The surface this nanobody covers is largely helical, a patch of leucines mixed with polar and charged side chains, with a stretch of loop alongside. It belongs to an RIIa domain-containing protein from Rhodosorus marinus. Every structure and outcome described here is computed, and none rests on a binding measurement.

Target sequence: MEEASAEEDLISEVEAVLRELTKECLRTQPKDMPGFCRSFLAPGSSGSEPDPVRPGLKQRPDDWLEFSTELEQTLKDLTKACLLEKPRDVRNFCYSYFQRRIGNK

Starting nanobody: QVQLVESGGGLVQAGGSLRLSCAASRSKPEILLMGWYRQAPGKQRELVADILSDGSTNYADSVKGRFTIARDNAKNTAYLQMNSLKPEDTAVYYCNAIVLFRFVLLLWGQGTQVTVSS

Folding the sequences together gives this model.
């Protein structure tokens, strides 16, 4: 009973991070998705302020379908990692996750 | 498992109207983006219109002013109102969505034929 509630709390925290990452990735359409996600999640970043120099695109680029597929795969892998490791601080775990991915490029 | 259910296609004369619907399954996923692509015979699939969770919309140039996309969050449904239809609008229309349901998922509908006769 208590374990089921803890799992629901973990899932809720992961979904909150995914929601904000997804919204911002859809708005900004970054070329370097792991780097963008790390920067968005960095400690001290609010992640809510839009970039005034680069407003969200109204028109979808030629590689939109490819971008959407990369987004799905990237965030699916992040989610699996969160559910396996069950971190106490989900946002910080996600930041570290992408930090390691940048180094592996 | 989240699925998209499409409806509203068919045969219509040029100048007519059709309304397509696309609903996410009863699991009630959070819809972050919903829209339509179309594919005519011998052509590549192209984006027609989509709508983000914040209500912002995007349209292909070929349909601007004729097609309107809207969403009904209570029903987890998007609608594509297609007015002033032309023979070149003839295609299979595929609903597409980006949803959040434990994972971020990219979903496709089965496709709905729209045929516009002259």
């Amino acid at each position: 009973m208590e374990e089921a509630s803890a799992e629901e709390d973990l899932i809720s925290e992961v979904e909150a991070v995914l929601r904000e990452l997804t919204k911002e990735c859809l708005r900004t359409q970054p070329k370097d998705m792991p780097g963008f996600c790390r920067s968005f999640l960095a400690p001290g970043s609010s992640g809510s302020e839009p970039d005034p120099v680069r407003p969200g695109l109204k028109q979808r680029p030629d590689d939109w379908l490819e971008f959407s597929t990369e987004l799905e795969q990237t965030l699916k892998d992040l989610t699996k990692a969160c559910l396996l490791e069950k971190p106490r601080d989900v946002r910080n775990f996600c930041y570290s996750y992408f930090q390691r991915r940048i180094g592996n490029k | 498992q989240v699925q998209l259910v499409e409806s509203g296609g068919g045969l219509v004369q040029a100048g007519g109207s059709l309304r397509l619907s696309c609903a996410a399954s009863r699991s009630k996923p959070e819809i972050l983006l919903m829209g339509w692509y179309r594919q005519a015979p011998g052509k590549q699939r192209e984006l027609v219109a989509d709508i983000l969770s914040d209500g912002s919309t995007n349209y292909a140039d070929s349909v601007k002013g004729r097609f309107t996309i809207a969403r009904d969050n209570a029903k987890n449904t998007a609608y594509l109102q297609m007015n002033s239809l032309k023979p070149e609008d003839t295609a299979v229309y595929y609903c597409n969505a980006i949803v959040l349901f434990r994972f971020v998922l990219l979903l496709w509908g089965q496709g709905t034929q729209v045929t516009v006769s002259s």

Residues are numbered sequentially along each chain, rather than by an antibody scheme. In the starting model, the binder's CDR1 lies against the target's Arg19, Thr22 and Leu26. CDR3 spans two helical stretches of the target, Glu15 to Arg19 and Ser68 to Lys80. CDR2 and the framework's Leu47 meet the target near Arg60, while the framework's Trp108 rests on the target's Leu65. This design is the first running best.

## Trial 1: L106R

L106R, in CDR3, comes out far behind the starting design in the prediction. The binder's Leu106 packs against the target's Ser68 and Glu72, and its backbone hydrogen-bonds to Glu72. Arginine might seem a natural partner for that glutamate, but the variant cannot be placed on the target with confidence. The site may prefer a compact hydrophobic side chain to a long, charged one.

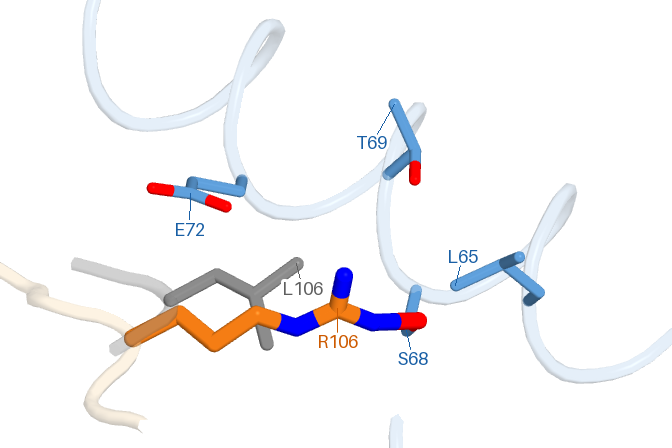
L106R near the target's Leu65, Ser68, Thr69 and Glu72, with the old side chain gray, the new one orange and target residues blue. Each close-up shows one of several predicted models, with close polar atoms joined by dashes; the description keeps to bonds found in a majority of the models.

## Trial 2: N58I+L106R

N58I+L106R is far inferior to the starting design by the score. The binder's Asn58, in CDR2, originally lies against the target's Gln59 and Arg60, but again there is no reliable model from which to read new contacts. Since L106R does as much on its own, this says little about isoleucine at 58.

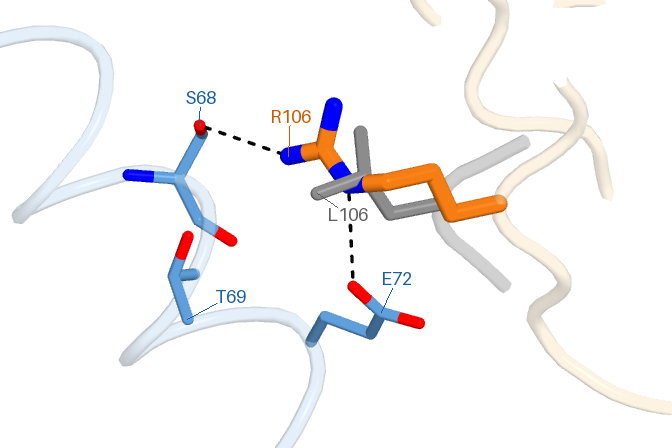
L106R beside the target's Ser68, Thr69 and Glu72.

## Trial 3: L32F+N58I

With L32F+N58I, the design comes out ahead in the prediction and becomes the running best. In CDR1, Leu32 packs only on the target's Thr22, whereas Phe32 also covers Arg19 and Lys23. Both have long aliphatic stems on which an aromatic ring can lie.

The binder's Ile58 now meets the target's Arg54 and Leu57, and its neighbours change partners too. The binder's Asp50 moves its salt bridge from Arg60 to Arg54, Leu52 also meets Arg54, and Leu47 exchanges Arg60 for Trp64. The backbone hydrogen bond from the binder's Arg102 to the target's Glu15 is lost. Added hydrophobic contact plausibly explains the gain, though neither edit can be credited alone. Both are carried forward.

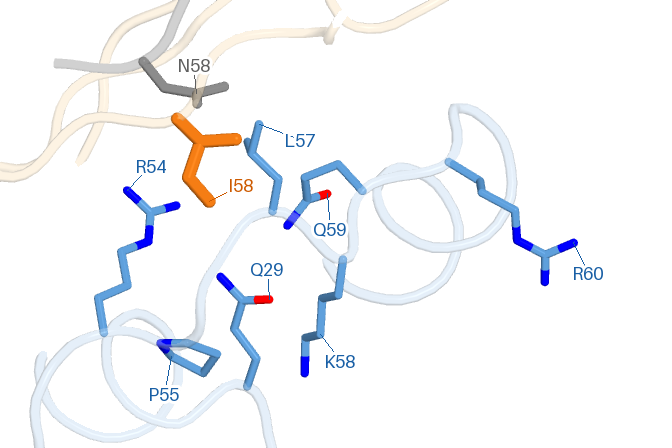
N58I among the target's Arg54, Leu57, Gln59 and Arg60.

## Trial 4: I98L+R102G

The CDR3 pair I98L+R102G falls far behind the running best in the prediction. The binder's Ile98 only grazes the target's Thr22, Leu26, Ser68 and Leu71, and Arg102 is similarly light on Ile11, Glu15, Leu18 and Thr79. Yet the variant has no trustworthy placement. Such slight contacts hardly explain this; altered branching at 98 or a flexible glycine at 102 may unsettle the loop itself.

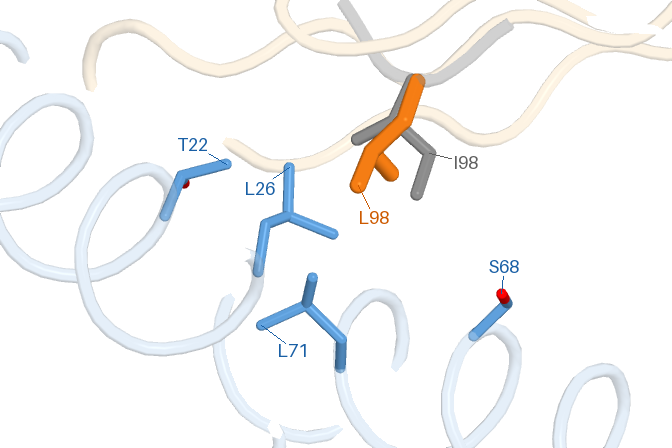
I98L laid onto the earlier design's pose, near the target's Thr22, Leu26, Ser68 and Leu71.

## Trial 5: S56G+R102G

By the score, S56G+R102G is inferior to the running best. In CDR2, Gly56 gives up the serine's faint touch on the target's Arg54. The binder's Gly102 still brushes Glu15, Leu18 and Thr79, but no longer Ile11. Elsewhere, the binder's Asp50 and Leu47 return to the target's Arg60, and Leu33 loses its packing on Leu26. Both variants with Gly102 fare poorly, which makes it a suspect, although it never appears alone.

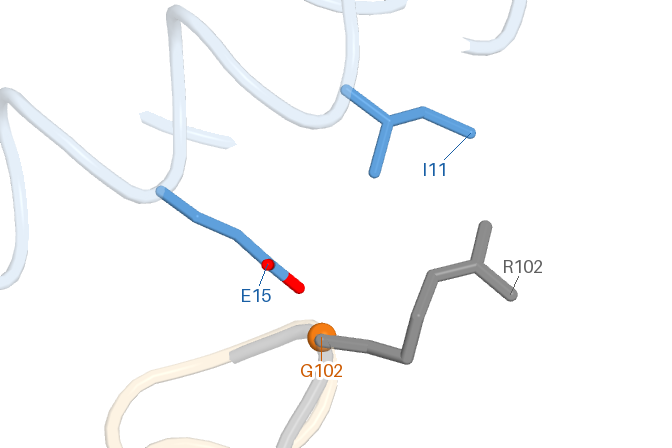
R102G near the target's Ile11 and Glu15.

## Trial 6: L106R

On the background carrying Phe32 and Ile58, L106R is far inferior by the score. This time the binder's Arg106 forms a salt bridge with the target's Glu72 and a hydrogen bond to Ser68. However, the backbone hydrogen bond to Glu72 disappears and the binder shifts, with CDR2 leaving the target's Arg54 for Trp64. An attractive charge pair apparently does not make up for the fit that leucine provides.

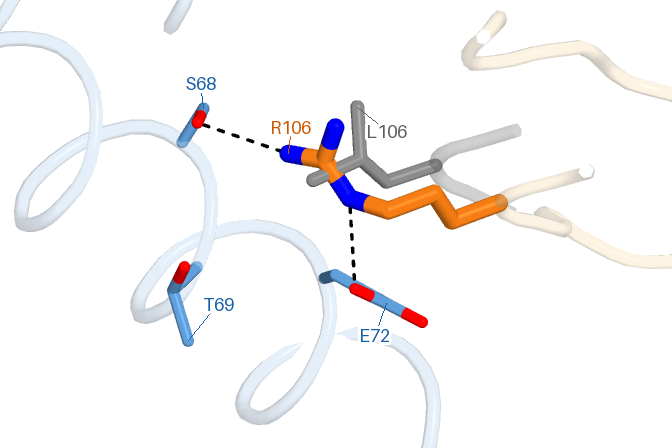
L106R with the target's Ser68, Thr69 and Glu72.

## Trial 7: I58W

I58W comes out ahead in the prediction, making this the new running best. Where the binder's Ile58 lies against the target's Arg54 and Leu57, Trp58 packs on Pro61, in a helix. The binder's Asp50 trades its Arg54 salt bridge for a hydrogen bond to the target's Trp64, and Leu52 lets go of Leu26 and Arg54.

As the only edit, the tryptophan earns the credit. A broad aromatic face suits a proline ring, and a helical residue may offer a steadier seat than the loop. Phe32 and Trp58 go forward together.

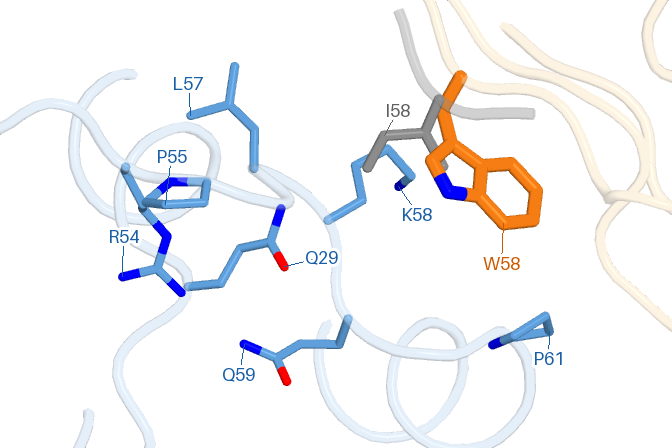
I58W near the target's Arg54, Leu57 and Pro61.

## Trial 8: S53D+W58I

S53D+W58I lands far behind the running best in the prediction. Back as isoleucine, the binder's residue 58 leaves the target's Pro61 for Gln59. Nearby in CDR2, Ser53 has no consistent partner, and Asp53 merely skims the target's Lys23. Undoing the tryptophan probably accounts for part of the loss, and the aspartate, which finds no salt bridge, may add to it.

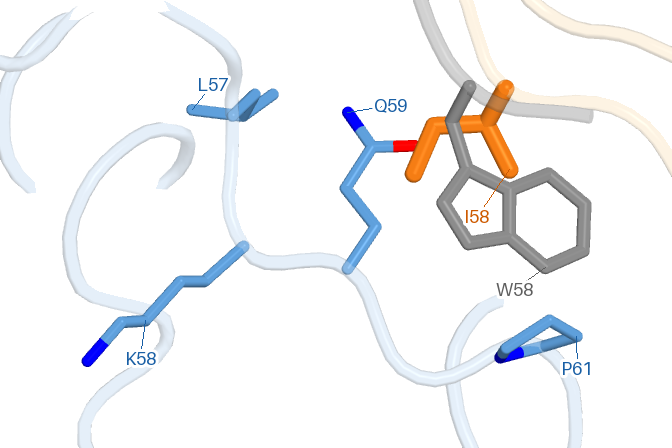
W58I beside the target's Leu57, Lys58, Gln59 and Pro61.

## Trial 9: V104N+L105N

The score ranks V104N+L105N as far inferior. The binder's Val104 packs on the target's Leu18 and Leu75, bridging the two helical stretches. Asn104 keeps Leu75 and hydrogen-bonds to Thr22, but loses Leu18. The binder's Phe103 also slips from Lys76 and Lys80 toward Leu83, while residue 105 only brushes Glu72 in either form. Putting a polar amide between two leucines is the likelier cost, though Asn105 could also disturb CDR3.

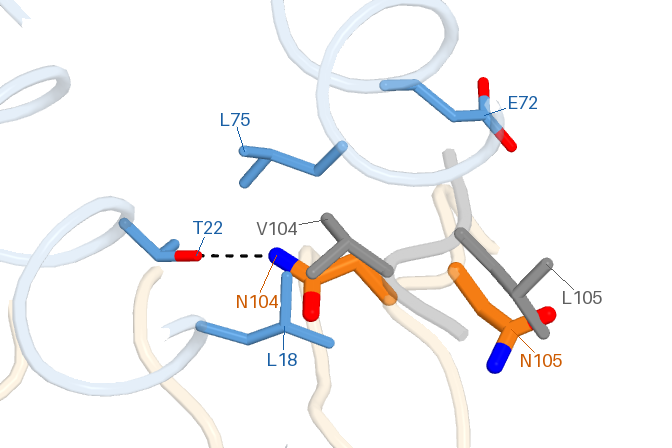
V104N+L105N against the target's Leu18, Thr22, Glu72 and Leu75.

## Trial 10: L106R

L106R, now alongside Trp58, comes out far behind in the prediction. The binder's Arg106 keeps the backbone hydrogen bond to the target's Glu72, packs along Leu65, Ser68 and Thr69, and hydrogen-bonds to all three, reaching Leu65 through its backbone. Packing on Glu72 goes, as does the bond from the binder's Asp50 to Trp64.

The contacts look richer, so they do not readily explain the result. Arginine does badly here on every background, perhaps because shielding its charge from water costs more than these bonds return.

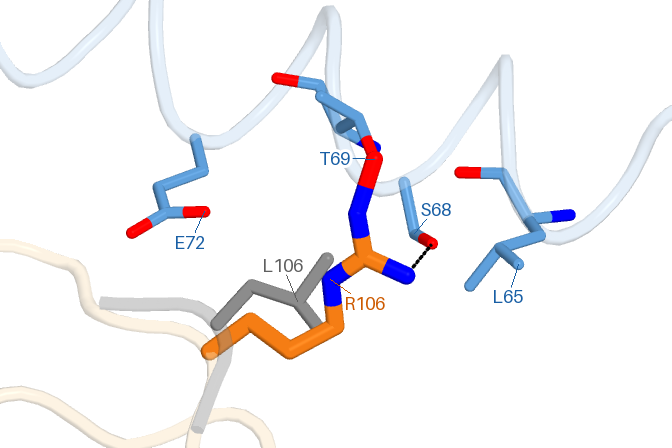
L106R along the target's Leu65, Ser68, Thr69 and Glu72.

## Trial 11: F32L+L33A

F32L+L33A is about level with the running best by the score and is not carried forward. The binder's Leu32 retreats to the target's Thr22 alone, and Ala33 scarcely reaches Leu26, where Leu33 packs on both Leu26 and Trp64. The binder's Leu52 and Ile98 now pack on Leu26, which may compensate. Phe32 is thus dispensable in this combination, as is the hydrogen bond from the binder's Asp50 to Trp64, which is also lost.

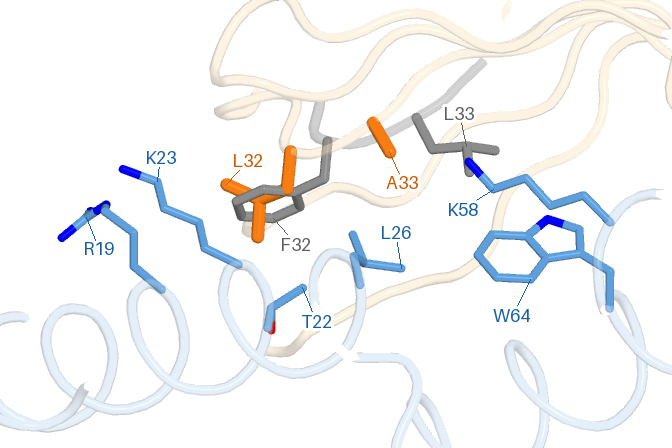
F32L+L33A near the target's Arg19, Thr22, Lys23, Leu26 and Trp64.

## Trial 12: F103A

F103A leaves the prediction essentially unchanged, and the running best stands. The binder's Phe103 lies across the target's Lys76, Thr79 and Lys80, while Ala103 makes only glancing contact with Leu18 and Thr79. Despite its extensive packing, the ring seems to add little to predicted binding, possibly because it rests on flexible lysines at the rim of the site.

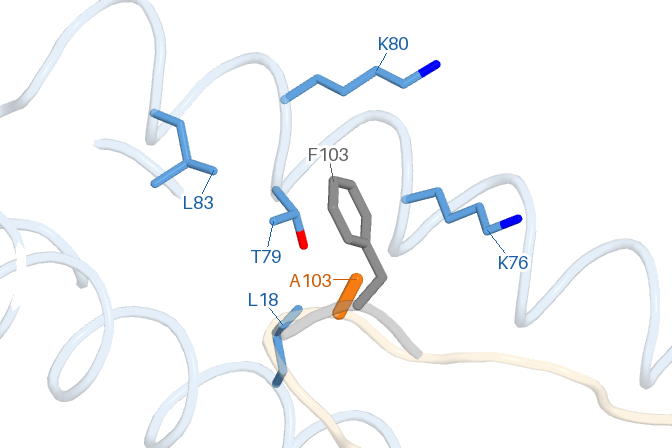
F103A near the target's Leu18, Lys76, Thr79 and Lys80.

## Trial 13: E30Y+F32H

In CDR1, E30Y+F32H proves far inferior by the score. The binder's Tyr30 still packs on the target's Arg19 but cannot replace the salt bridge made by Glu30. His32 keeps Arg19 and Thr22 while losing Lys23. The binder shifts as a whole, and its framework Tyr37 leaves the target's Leu65. Either the missing charge pair or the more polar ring could be responsible.

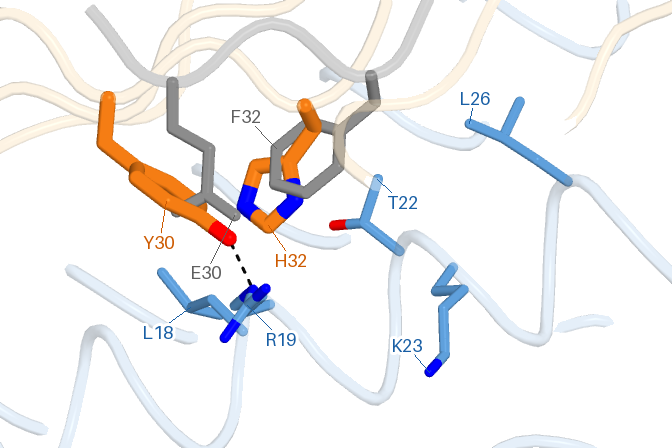
E30Y+F32H facing the target's Arg19, Thr22 and Lys23.

## Trial 14: F32D+F103Y

F32D+F103Y comes out far behind in the prediction. No dependable arrangement of the complex emerges, so only the old contacts can guide us. The binder's Asp32 brings charge near the target's Arg19 and Lys23, but removes the nonpolar surface that covers them and Thr22. Tyr103 adds a hydroxyl to the binder's ring over Lys76, Thr79 and Lys80. Their effects cannot be separated.

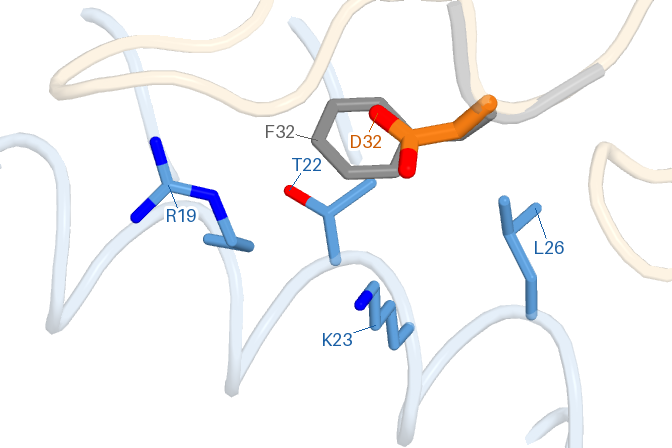
F32D laid onto the earlier design's pose, by the target's Arg19, Thr22, Lys23 and Leu26.

## Trial 15: F32M+V104S

For F32M+V104S, the score gives a far inferior result. The binder's Met32 keeps the target's Thr22 and Lys23 but loses Arg19. Ser104 touches Glu72 and Leu75 but leaves Leu18, and the binder's Leu100 and Phe103 lose Glu15 and Lys80 respectively. As with asparagine, a polar residue at 104 accompanies a loss of Leu18 contact and a large drop. That points toward the serine without clearing the methionine.

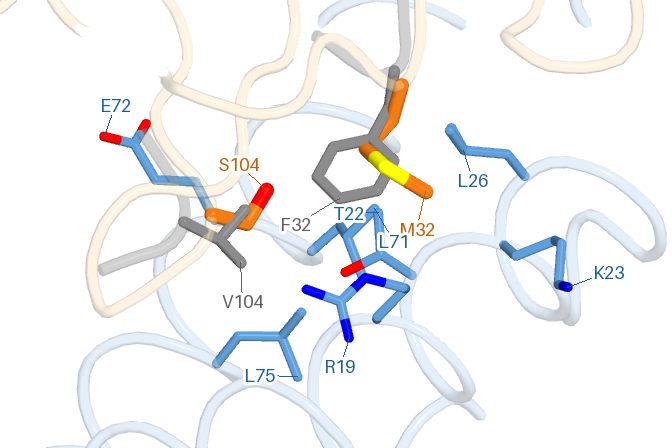
F32M+V104S with the target's Arg19, Thr22, Lys23, Glu72 and Leu75.

## Trial 16: F32H+L33S

The prediction puts F32H+L33S far behind the running best. The binder's Phe32 and Leu33 together cover the target's Arg19, Thr22, Lys23, Leu26 and Trp64, and with both replaced the model finds no convincing way to dock. Since the smaller, nonpolar leucine and alanine are tolerated at these positions, polarity seems a likelier problem than lost bulk.

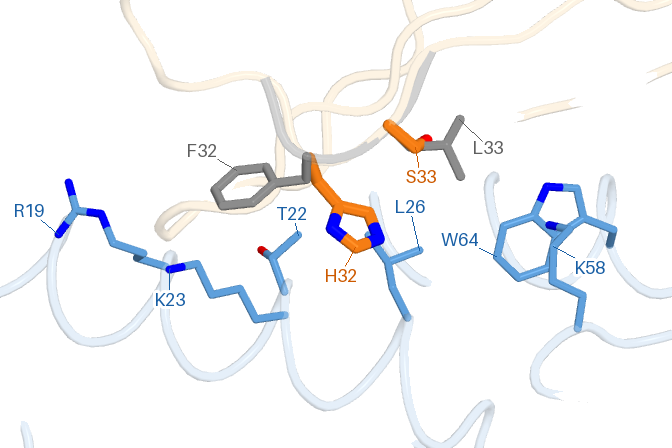
F32H+L33S laid onto the earlier design's pose, near the target's Thr22, Lys23, Leu26 and Trp64.

## Trial 17: S56G

S56G ties, roughly, with the running best in the prediction and is not kept. The binder's Ser56 just reaches the target's Leu57, and Gly56 has no lasting contact, so little is given up. This strengthens the suspicion that R102G drives the loss in trial 5, although the background differs.

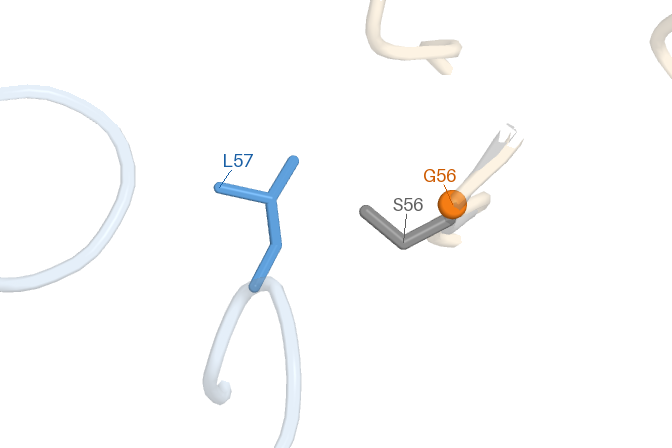
S56G beside the target's Leu57.

## Trial 18: D50E+L106Q

D50E+L106Q is inferior to the running best by the score. The longer Glu50 on the binder only grazes the target's Trp64, losing the aspartate's hydrogen bond. The binder's Gln106 retains the backbone bond to Glu72 and gains a hydrogen bond to Ser68, but gives up leucine's packing on both. Because the Trp64 bond can vanish without penalty in other trials, a polar side chain at 106 is the more probable cause.

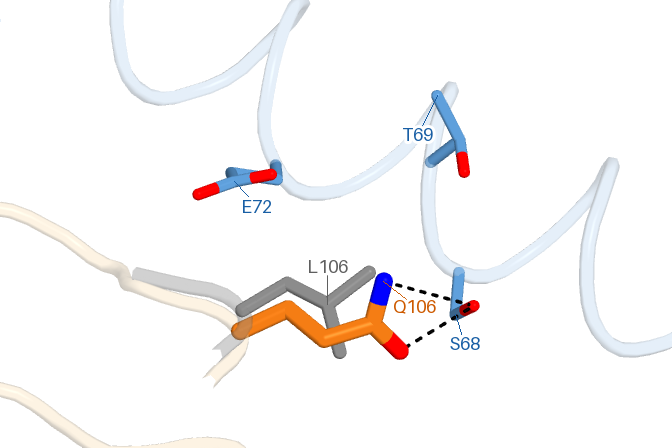
L106Q next to the target's Ser68, Thr69 and Glu72.

## Trial 19: L52H+F103Y

L52H+F103Y comes out far behind in the prediction. The binder's residue 52 has no steady partner as either leucine or histidine. Tyr103 loses the target's Lys76 and Lys80 and barely reaches Thr79, and the binder shifts, its Tyr37 moving from Leu65 to Trp64. Lost packing at 103 is a poor explanation, since alanine is tolerated there. The hydroxyl may fit badly, or His52 may disturb CDR2; the contacts do not settle it.

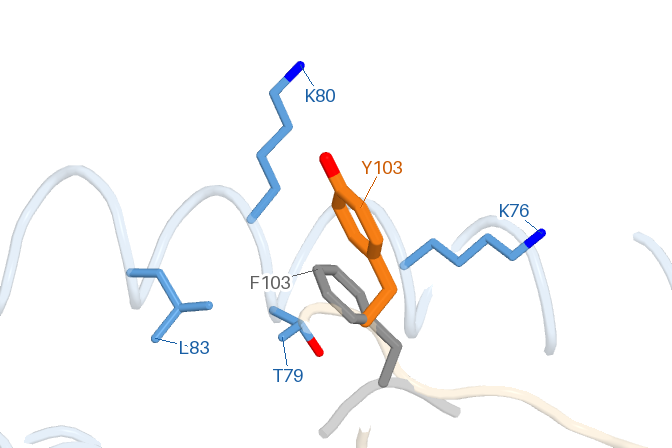
F103Y near the target's Lys76, Thr79, Lys80 and Leu83.

## The resulting design

The best design overall is the one from trial 7, carrying L32F+N58W relative to the start. It comes out far ahead of the starting nanobody in the prediction, and its interface is modelled with confidence.

Final nanobody: QVQLVESGGGLVQAGGSLRLSCAASRSKPEIFLMGWYRQAPGKQRELVADILSDGSTWYADSVKGRFTIARDNAKNTAYLQMNSLKPEDTAVYYCNAIVLFRFVLLLWGQGTQVTVSS

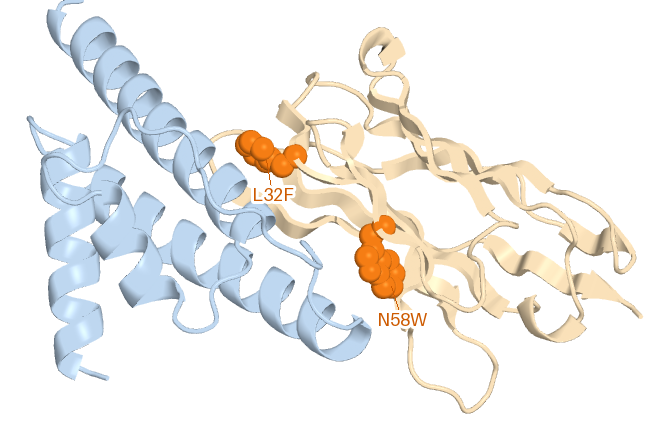
The whole final complex, with the target pale blue, the binder pale orange and the side chains that differ from the start as orange spheres.

## What the target wants

The predictions favor nonpolar coverage of the target's helices. In the binder's CDR3, that means Leu100 on the target's Glu15, Leu18 and Arg19, Val104 between Leu18 and Leu75, and Leu106 on Ser68 and Glu72. In CDR2, they favor a large aromatic at 58, with tryptophan on the target's Pro61 the clearest single gain. The framework's Tyr37, Leu47 and Trp108 extend this coverage over the target's Pro61, Trp64 and Leu65, though these positions, like Leu100, go unedited.

In CDR1, the predictions favor nonpolar residues at 32 and 33, over the target's Thr22 and Leu26, with some freedom in size. The binder's Glu30 is worth keeping opposite Arg19, although its contribution is never isolated. The binder tolerates alanine at 103 and glycine at 56.

The clearest thing to avoid is arginine at the binder's position 106. Evidence from paired edits also argues against glutamine there, polar residues at 32, 33 and 104, glycine at 102 and tyrosine at 103. On this surface, trading hydrophobic packing for a new hydrogen bond or salt bridge repeatedly goes with weaker predicted binding.